A histidine on one strand of Staphylococcus aureus phosphopantetheine adenylyltransferase marks this site, with a helix on either side and the protein's N-terminus nearby. The binder is an antibody Fv.

Target: MEHTIAVIPGSFDPITYGHLDIIERSTDRFDEIHVCVLKNSKKEGTFSLEERMDLIEQSVKHLPNVKVHQFSGLLVDYCEQVGAKTIIRGLRAVSDFEYELRLTSMNKKLNNEIETLYMNV

Starting Fv: VH: EVQLVESGGSVVQPGRALRLSCAASGITISSNDMYWVRQAPGKGLEWLGYIAFISSYAYYADSVKGRFTISRDNSKNTLYLQMNSLRIEDTAVYYCAKAGPPKTREAYSLNVWGQGTTVTVSS VL: QSVLTQPRSVSGSPGQSVTISCTGTSSNIGRGARVSWYQQHPGKAPKFMIYDVSKRASGVPDRFSGSKSGNTASLIISGLQAEDEADYYCSSPYSSNSLVFGGGTQLTVL

Predicted structure:
């Protein structure tokens, strides 16, 4: 049996109930979930990377197969390094659909072995 | 042949600091999740924390968070445990260990262990 | 207090079988969290024995086996030998980015 890894990326500035819903719904579907915090933040007055990591860790500490990591650069390169073949994202409104479709298409072109799954929020 | 060798254990007074080293051979520390585990005299194994290969970020047990720091020096292929504000209850044998390969079903296992280094905290 | 509960001690005679239990909760072992087992002789480092509940590490004799039912993982040692006298620890992911060990079980071979 193969070890399945999925990645849930975001800025998590801070983590929300919408984020937690997606994370919790994913835990039974994969052997391992990486909640990946984007390091590169350009926002002023938002939570620091350390603060964002701490809030996420406290929020998901009850989930044994979740790992909280940080990343920069291309998400598909992160996936390749850890052996993840699935990216999970939330789709909250129709207004985000065009952006998400473009993002998914770009990631697929960069690495065609990585699929993006969308969950209703 | 993968080998991990801890060093730096000694007798120190409460409140002092100590740094442990774990030299690796046969593997590259930067490509592996690396762990610290301790065992107090006559007690069981206690997970202390680990440093992730992918992000160089470290995670800690509540018992040592804020006092202990895990780091590595990739040029020396060496893992470190910096222990500050030592307490008598930190007296233990300290082990470093390597996680199984991340893409395998060994991923949540510690497949290589060092022989340990002893830290004694007493007044 | 470990969240993974092991009996403090078990004993058996040479040639017999013993079982060492490791009980977690419905949120870890009962939810499919992986379990590994380590053997530790006095004064020695732990030795990697079993991973993913039931898979043997390289070089581990097939008289060592593992299983799981509900919230409890088990290490089974058949054909017990004198050198099997040691402490045994289970381990599993407990919370995000963490592992936990059971309290340990002392096996005595009589």
């Amino acid at each position: 049996m193969e070890h399945t890894i999925a990645v849930i990326p975001g800025s998590f500035d801070p983590i929300t109930y919408g984020h937690l819903d997606i994370i919790e719904r994913s835990t039974d579907r994969f052997d391992e979930i990486h909640v990946c915090v984007l390091k590169n933040s350009k926002k002023e007055g938002t939570f620091s990377l350390e603060e964002r990591m701490d809030l996420i860790e406290q929020s998901v500490k009850h989930l044994p197969n979740v790992k909280v990591h940080q990343f920069s650069g291309l998400l598909v390169d992160y996936c390749e390094q850890v052996g993840a073949k699935t990216i999970i994202r939330g789709l909250r409104a129709v207004s985000d659909f065009e952006y998400e479709l473009r993002l998914t298409s770009m990631n697929k072109k960069l690495n065609n072995e990585i699929e993006t799954l969308y969950m209703n929020v | 042949e993968v080998q991990l060798v801890e060093s730096g254990g000694s007798v120190v007074q409460p409140g002092r600091a100590l740094r442990l080293s774990c030299a690796a051979s046969g593997i590259t520390i930067s490509s592996n999740d690396m762990y610290w585990v301790r065992q107090a005299p006559g007690k069981g194994l206690e997970w202390l924390g680990y440093i992730a290969f992918i992000s160089s970020y470290a995670y800690y047990a509540d018992s040592v968070k804020g006092r202990f720091t895990i780091s590595r020096d990739n040029s020396k292929n060496t893992l470190y445990l910096q222990m500050n504000s030592l307490r008598i209850e930190d007296t233990a044998v300290y082990y470093c260990a390597k996680a199984g390969p991340p893409k395998t079903r060994e991923a949540y296992s510690l497949n290589v262990w060092g022989q340990g280094t002893t830290v004694t905290v007493s007044s | 207090q470990s969240v993974l509960t092991q009996p403090r001690s078990v004993s058996g005679s040479p040639g017999q079988s013993v079982t060492i239990s490791c009980t977690g909760t419905s949120s870890n072992i009962g939810r499919g969290a992986r379990v590994s087992w380590y053997q530790q002789h006095p004064g020695k480092a732990p030795k990697f024995m079993i991973y993913d509940v039931s898979k043997r590490a390289s070089g581990v004799p097939d008289r060592f086996s593992g299983s799981k039912s509900g919230n409890t993982a088990s290490l089974i040692i058949s054909g017990l030998q004198a050198e099997d006298e040691a402490d045994y620890y289970c381990s599993s992911p407990y919370s995000s980015n963490s592992l936990v060990f059971g309290g340990g079980t002392q096996l005595t071979v009589l």

Nothing here is measured: structures and outcomes alike come from prediction. Numbering runs sequentially along each chain; H: and L: mark heavy and light residues, and unprefixed residues are the target's.

That histidine is His69. Initially H:Tyr59 hydrogen-bonds to it and to the Val68 backbone, H:Ile54 lies against Tyr78, Gln81 and Val82, and H:Arg105 and L:Arg34 form salt bridges with Asp31. Each mutant is built on the working design, the best so far, and its substitutions are kept only if it wins.

The short version for H:S55T/L:P93G/L:Y94M: much worse predicted binding. No reliable pose emerges. L:Pro93 rests against Pro64 beforehand, while the other positions only graze the target. Glycine may loosen CDR-L3, though its effect isn't isolated.

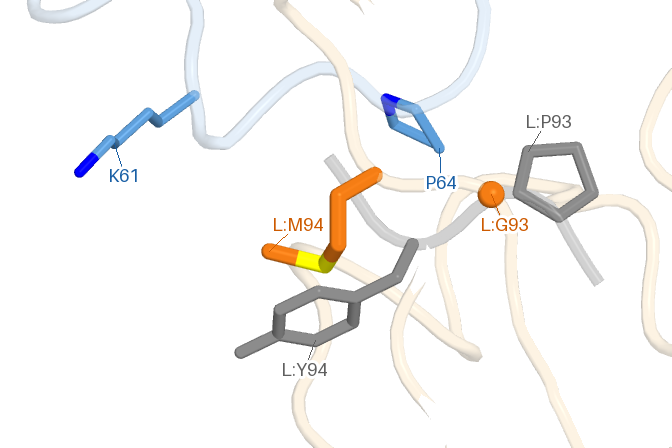
L:Y94M and L:P93G near Lys61 and Pro64, with old side chains gray, new ones orange and target residues blue. Dashes in these pictures mark polar contacts in a single prediction; a bond that most other predictions lack is treated as absent in the text.

Following H:A52F/H:T104S/L:S95G, predicted binding is enhanced. H:Phe52 reaches His69 and Tyr78, plausibly filling space that alanine leaves empty. H:Ser104 stays marginal, L:Gly95 eases off Lys61, and the H:Asp33 salt bridge to Lys67 disappears. This becomes the working design.

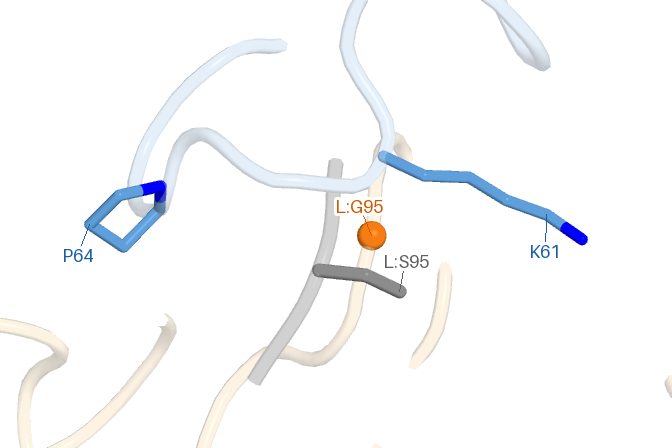
L:S95G beside Lys61 and Pro64.

In the H:K103L/H:R105M/L:S96R mutant, the binder's predicted hold is far weaker, with no dependable pose. Methionine cannot replace the H:Arg105 salt bridge to Asp31, a plausible cause. However, the lysine against Val82 and Gly83 also changes, and L:Arg96 adds considerable bulk.

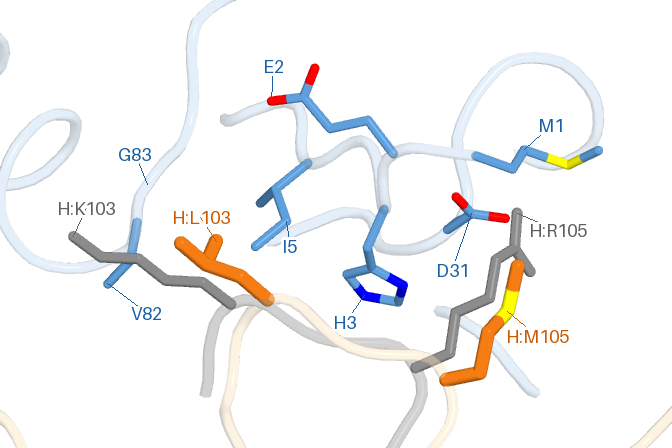
H:K103L and H:R105M with His3, Asp31, Val82 and Gly83.

The modelled effect of H:P102V/L:S27Q/L:N28V on binding is negative. H:Val102 gains contact with Val82 and L:Gln27 with His62, but L:Val28 makes no lasting contact. Elsewhere H:Tyr108 leaves Asn65 and L:Arg31 leaves Pro64, which may outweigh the gains.

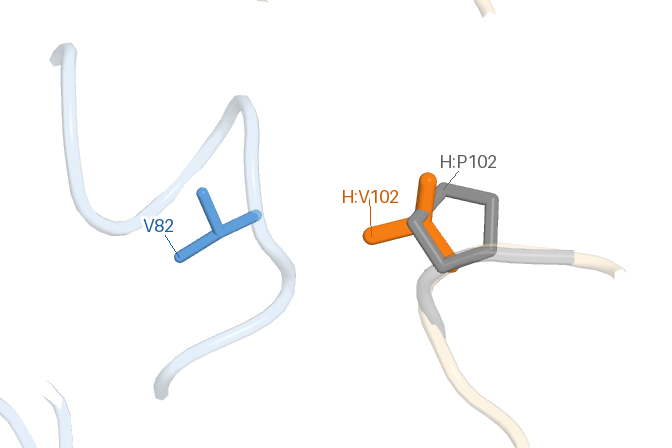
H:P102V next to Val82.

Against the working design, H:Y50S/H:R105H/L:N97Q is expected to lose heavily on binding. The complex cannot be placed confidently. Histidine is shorter than arginine and mostly neutral, so it probably serves Asp31 poorly. Glutamine also lengthens a residue already hydrogen-bonded to the Val68 backbone, while serine removes a ring near His69.

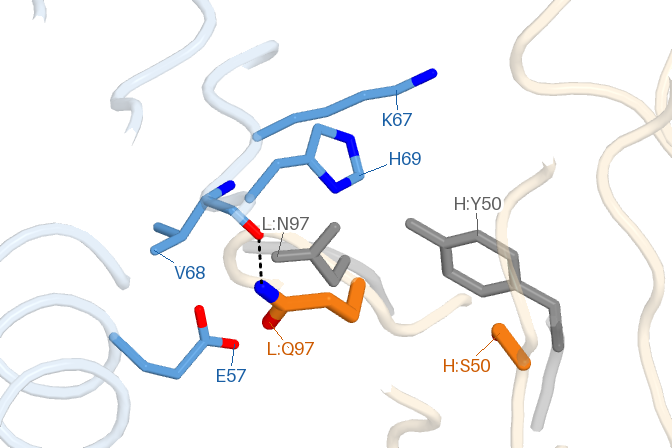
L:N97Q and H:Y50S around Lys67, Val68 and His69.

For H:R105H/H:Y108L/L:N28W, the short version is worse predicted binding. H:His105 settles along Met1 to His3 without the Asp31 salt bridge. H:Leu108 keeps Glu32 but gives up Asn65 and Lys67. L:Trp28 spreads across His62, Leu63 and Pro64, apparently without compensating.

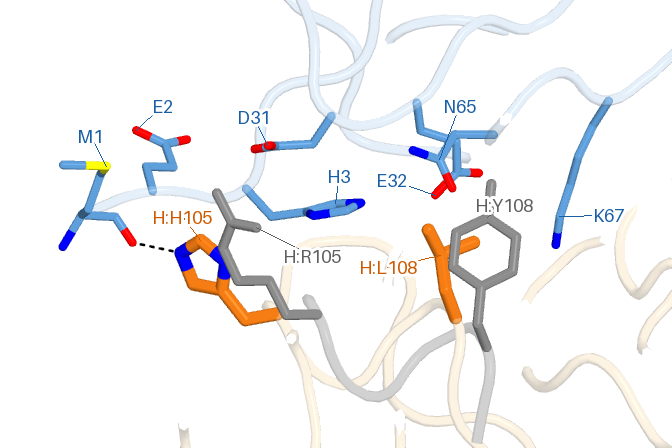
H:R105H and H:Y108L with His3, Asp31, Glu32, Asn65 and Lys67.

After H:Y57S/H:Y108K/L:A33K, predicted binding is sharply reduced, and no trustworthy pose remains. The mutant removes the rings covering Met53 and Lys67. Putting lysine at H:108 might also repel Lys67, and L:Lys33 may crowd Pro64.

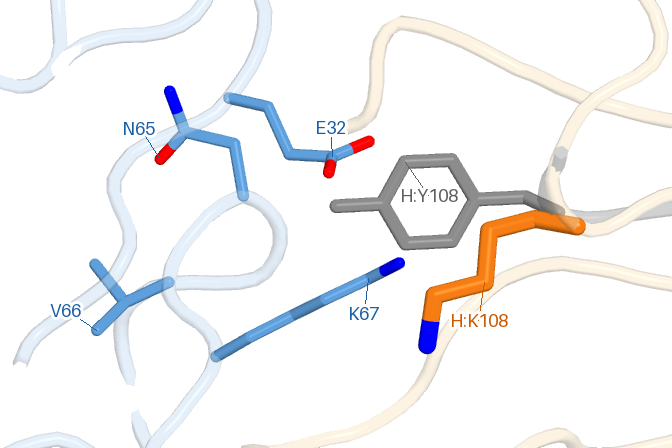
H:Y108K near Glu32, Asn65 and Lys67.

With H:Y59W/H:P102K/L:S27T, the expected hold on the target is weaker. H:Trp59 still touches His69, but loses tyrosine's hydrogen bonds to it and the Val68 backbone, suggesting that the hydroxyl matters more than ring size. H:Lys102 stays peripheral, and L:Thr27 meets His62.

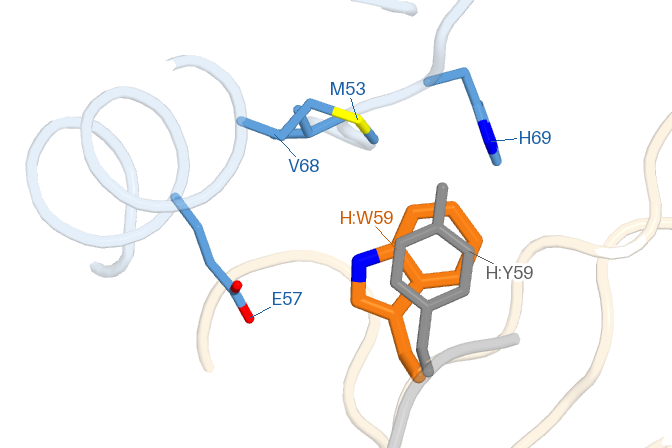
H:Y59W against Val68 and His69.

The predicted effect of H:S55D/L:R31K/L:Y94H on binding is positive. H:Asp55 hydrogen-bonds to Gln70, which serine does not engage; a carboxylate is a good partner for that amide. L:Lys31 retains Pro64, and L:His94 stays clear of the target. The new bond may explain the gain, but all three substitutions carry forward together.

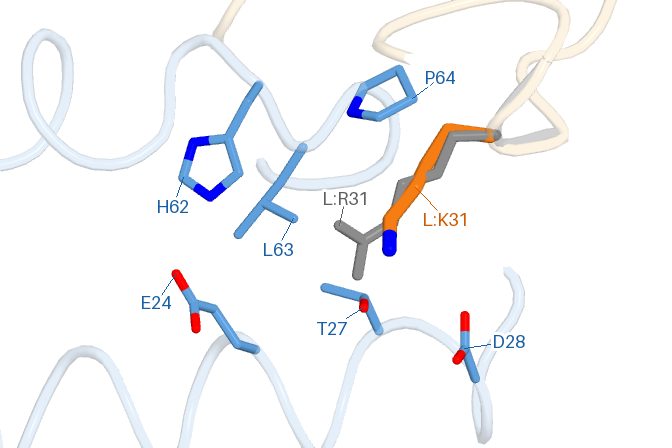
L:R31K with Asp28, His62 and Pro64.

Compared with the working design, H:A107N/L:S27F/L:N97D loses on modelled binding. H:Asn107 bonds to Glu32, and L:Phe27 touches His62. L:Asp97 keeps the Val68 backbone bond but brings negative charge close to Glu57, so repulsion is a reasonable suspect.

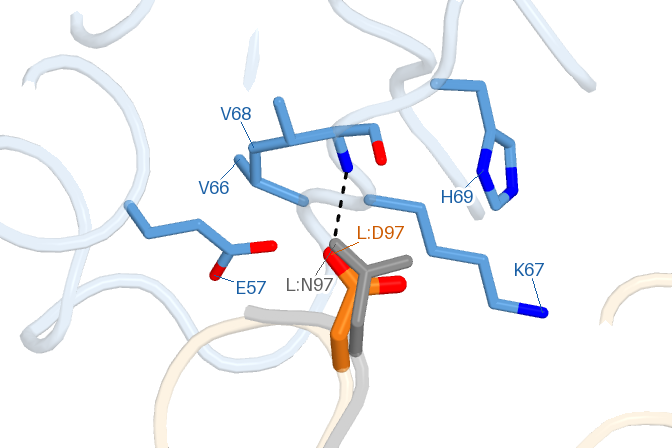
L:N97D near Glu57, Lys67 and Val68.

In short, H:F52T/H:A107S/L:S96P is predicted to bind worse. H:Thr52 loses Tyr78 and only brushes His69, while H:Tyr59 drops its His69 hydrogen bond. H:Ser107 contributes little contact. L:Pro96 adds Val60, Val66 and Val68, but that seemingly cannot offset the missing ring.

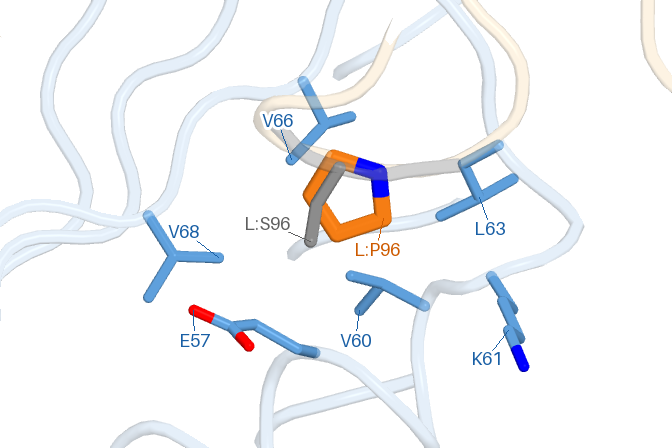
L:S96P among Glu57, Val60, Val66 and Val68.

Following H:Y57W/H:R105D/L:S27R, computed binding is greatly reduced. H:Trp57 extends beyond Met53 and Gln70 to Leu49 and Glu50, and L:Arg27 remains marginal. H:Asp105 loses both the Asp31 salt bridge and the Glu2 backbone bond. That charge reversal looks like the main cost.

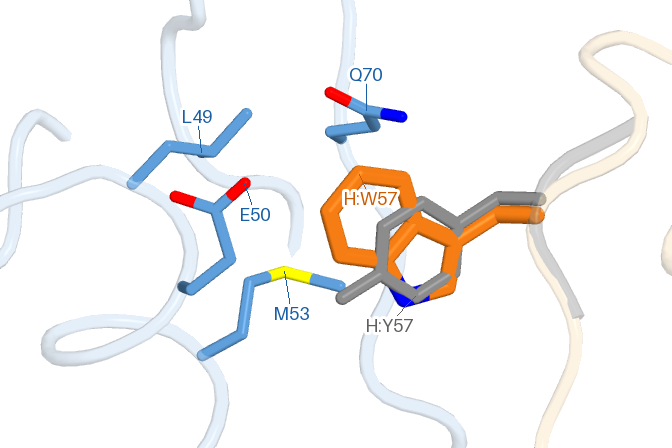
H:Y57W with Leu49, Glu50, Met53 and Gln70.

In the H:D33Y/H:F52L/H:S104K mutant, the modelled hold is much weaker, and the pose is unresolved. Leucine removes the aromatic face between His69 and Tyr78, tyrosine replaces an acid near Lys67, and lysine adds charge near His3. Any of these could contribute.

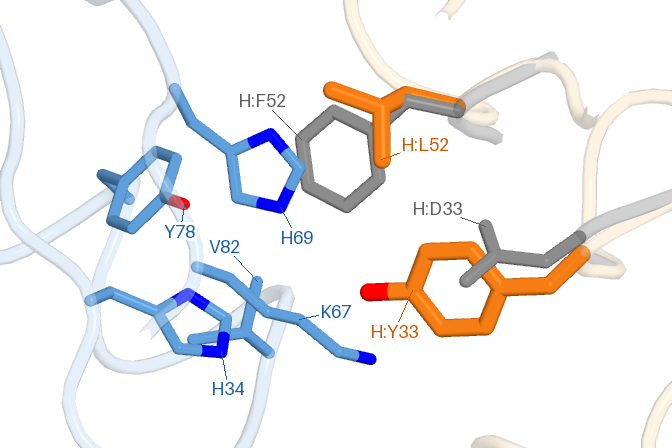
H:F52L and H:D33Y laid onto the earlier design's pose, near Lys67, His69 and Tyr78.

The expected effect of H:Y50M/H:Y59R/L:N97H on binding is strongly negative. H:Arg59 forms a salt bridge with Glu57 but abandons His69 and the Val68 backbone, apparently a poor trade. L:His97 keeps its backbone bond, and H:Met50 loses touch with the target. H:Phe52 also leaves Tyr78, and H:Asp55 releases Gln70.

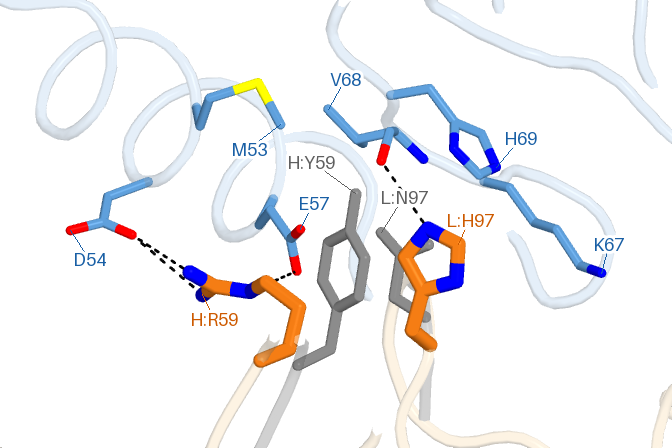
L:N97H and H:Y59R around Glu57, Val68 and His69.

Against the working design, H:I54V/H:P101D/H:A107S is expected to win on binding. The smaller H:Val54 keeps Gln81 and exchanges Val82 for Tyr78, while H:Ser107 hydrogen-bonds to His3. H:Asp101 makes no persistent contact, so any effect is probably indirect. H:A107S also appears in an earlier losing mutant, without that bond, so context may matter. This becomes the working design.

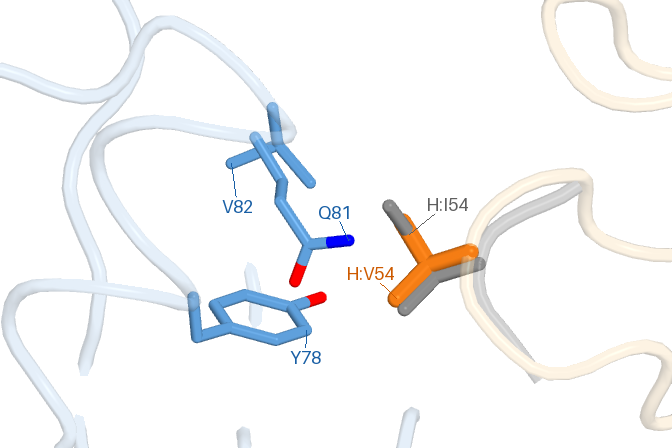
H:I54V beside Tyr78, Gln81 and Val82.

The short version for H:V54E/H:Y57F/L:P93I: far worse computed binding. No convincing pose is found. Glutamate puts charge where valine sits against Tyr78 and Gln81, which could be costly. The lost H:Tyr57 hydroxyl and the replaced CDR-L3 proline are also candidates.

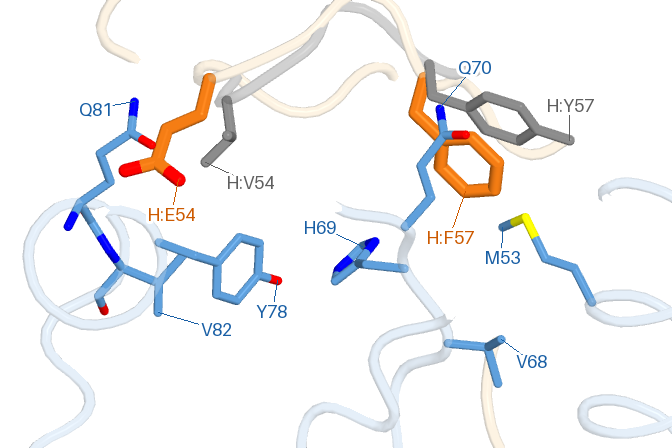
H:Y57F and H:V54E laid onto the earlier design's pose, with Met53, Gln70, Tyr78 and Gln81.

After H:F52L/H:D55G/L:S27G, predicted binding is steeply reduced. H:Leu52 reaches His69 but not Tyr78, H:Gly55 cannot hold Gln70, and L:Gly27 slips off His62. H:Tyr59 also loses His69. The H:Asp33 salt bridge to Lys67 returns, without rescuing the mutant.

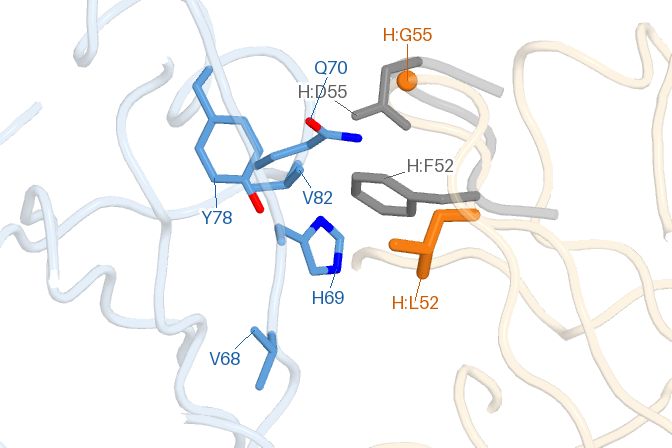
H:F52L and H:D55G near His69, Gln70 and Tyr78.

The best design overall carries H:A52F/H:I54V/H:S55D/H:P101D/H:T104S/H:A107S and L:R31K/L:Y94H/L:S95G. Its modelled interface is confident, and it is predicted to bind far better than the start.

Final Fv: VH: EVQLVESGGSVVQPGRALRLSCAASGITISSNDMYWVRQAPGKGLEWLGYIFFVDSYAYYADSVKGRFTISRDNSKNTLYLQMNSLRIEDTAVYYCAKAGDPKSRESYSLNVWGQGTTVTVSS VL: QSVLTQPRSVSGSPGQSVTISCTGTSSNIGKGARVSWYQQHPGKAPKFMIYDVSKRASGVPDRFSGSKSGNTASLIISGLQAEDEADYYCSSPHGSNSLVFGGGTQLTVL

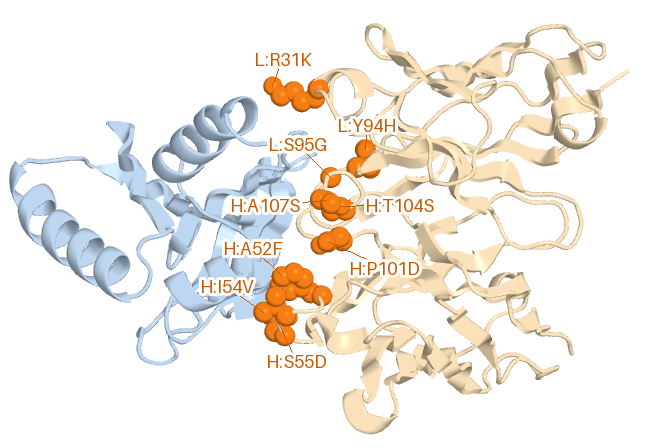
The final complex, with the target pale blue, the binder pale orange and side chains that differ from the start as orange spheres.

Since substitutions always come in groups, individual preferences are inferences. Around His69, the predictions favor phenylalanine at H:52 reaching across to Tyr78, and tyrosine at H:59 bonding to His69 and the Val68 backbone. Nearby they favor a compact hydrophobe at H:54, aspartate at H:55 for Gln70, tyrosine at H:57 over Met53, and neutral asparagine at L:97 for the Val68 backbone.

Toward the N-terminus, they favor arginines at H:105 and L:34 for Asp31, a small hydroxyl at H:107 for His3, and tyrosine at H:108 across Glu32 and Lys67. Avoid shrinking the aromatics at H:52, H:57 and H:108, removing the charge at H:105, or placing acids at H:54 or beside Glu57. Extra contact at the His62 edge never rescues a mutant here, so the predictions favor preserving the central rings, hydrogen bonds and Asp31 salt bridges first.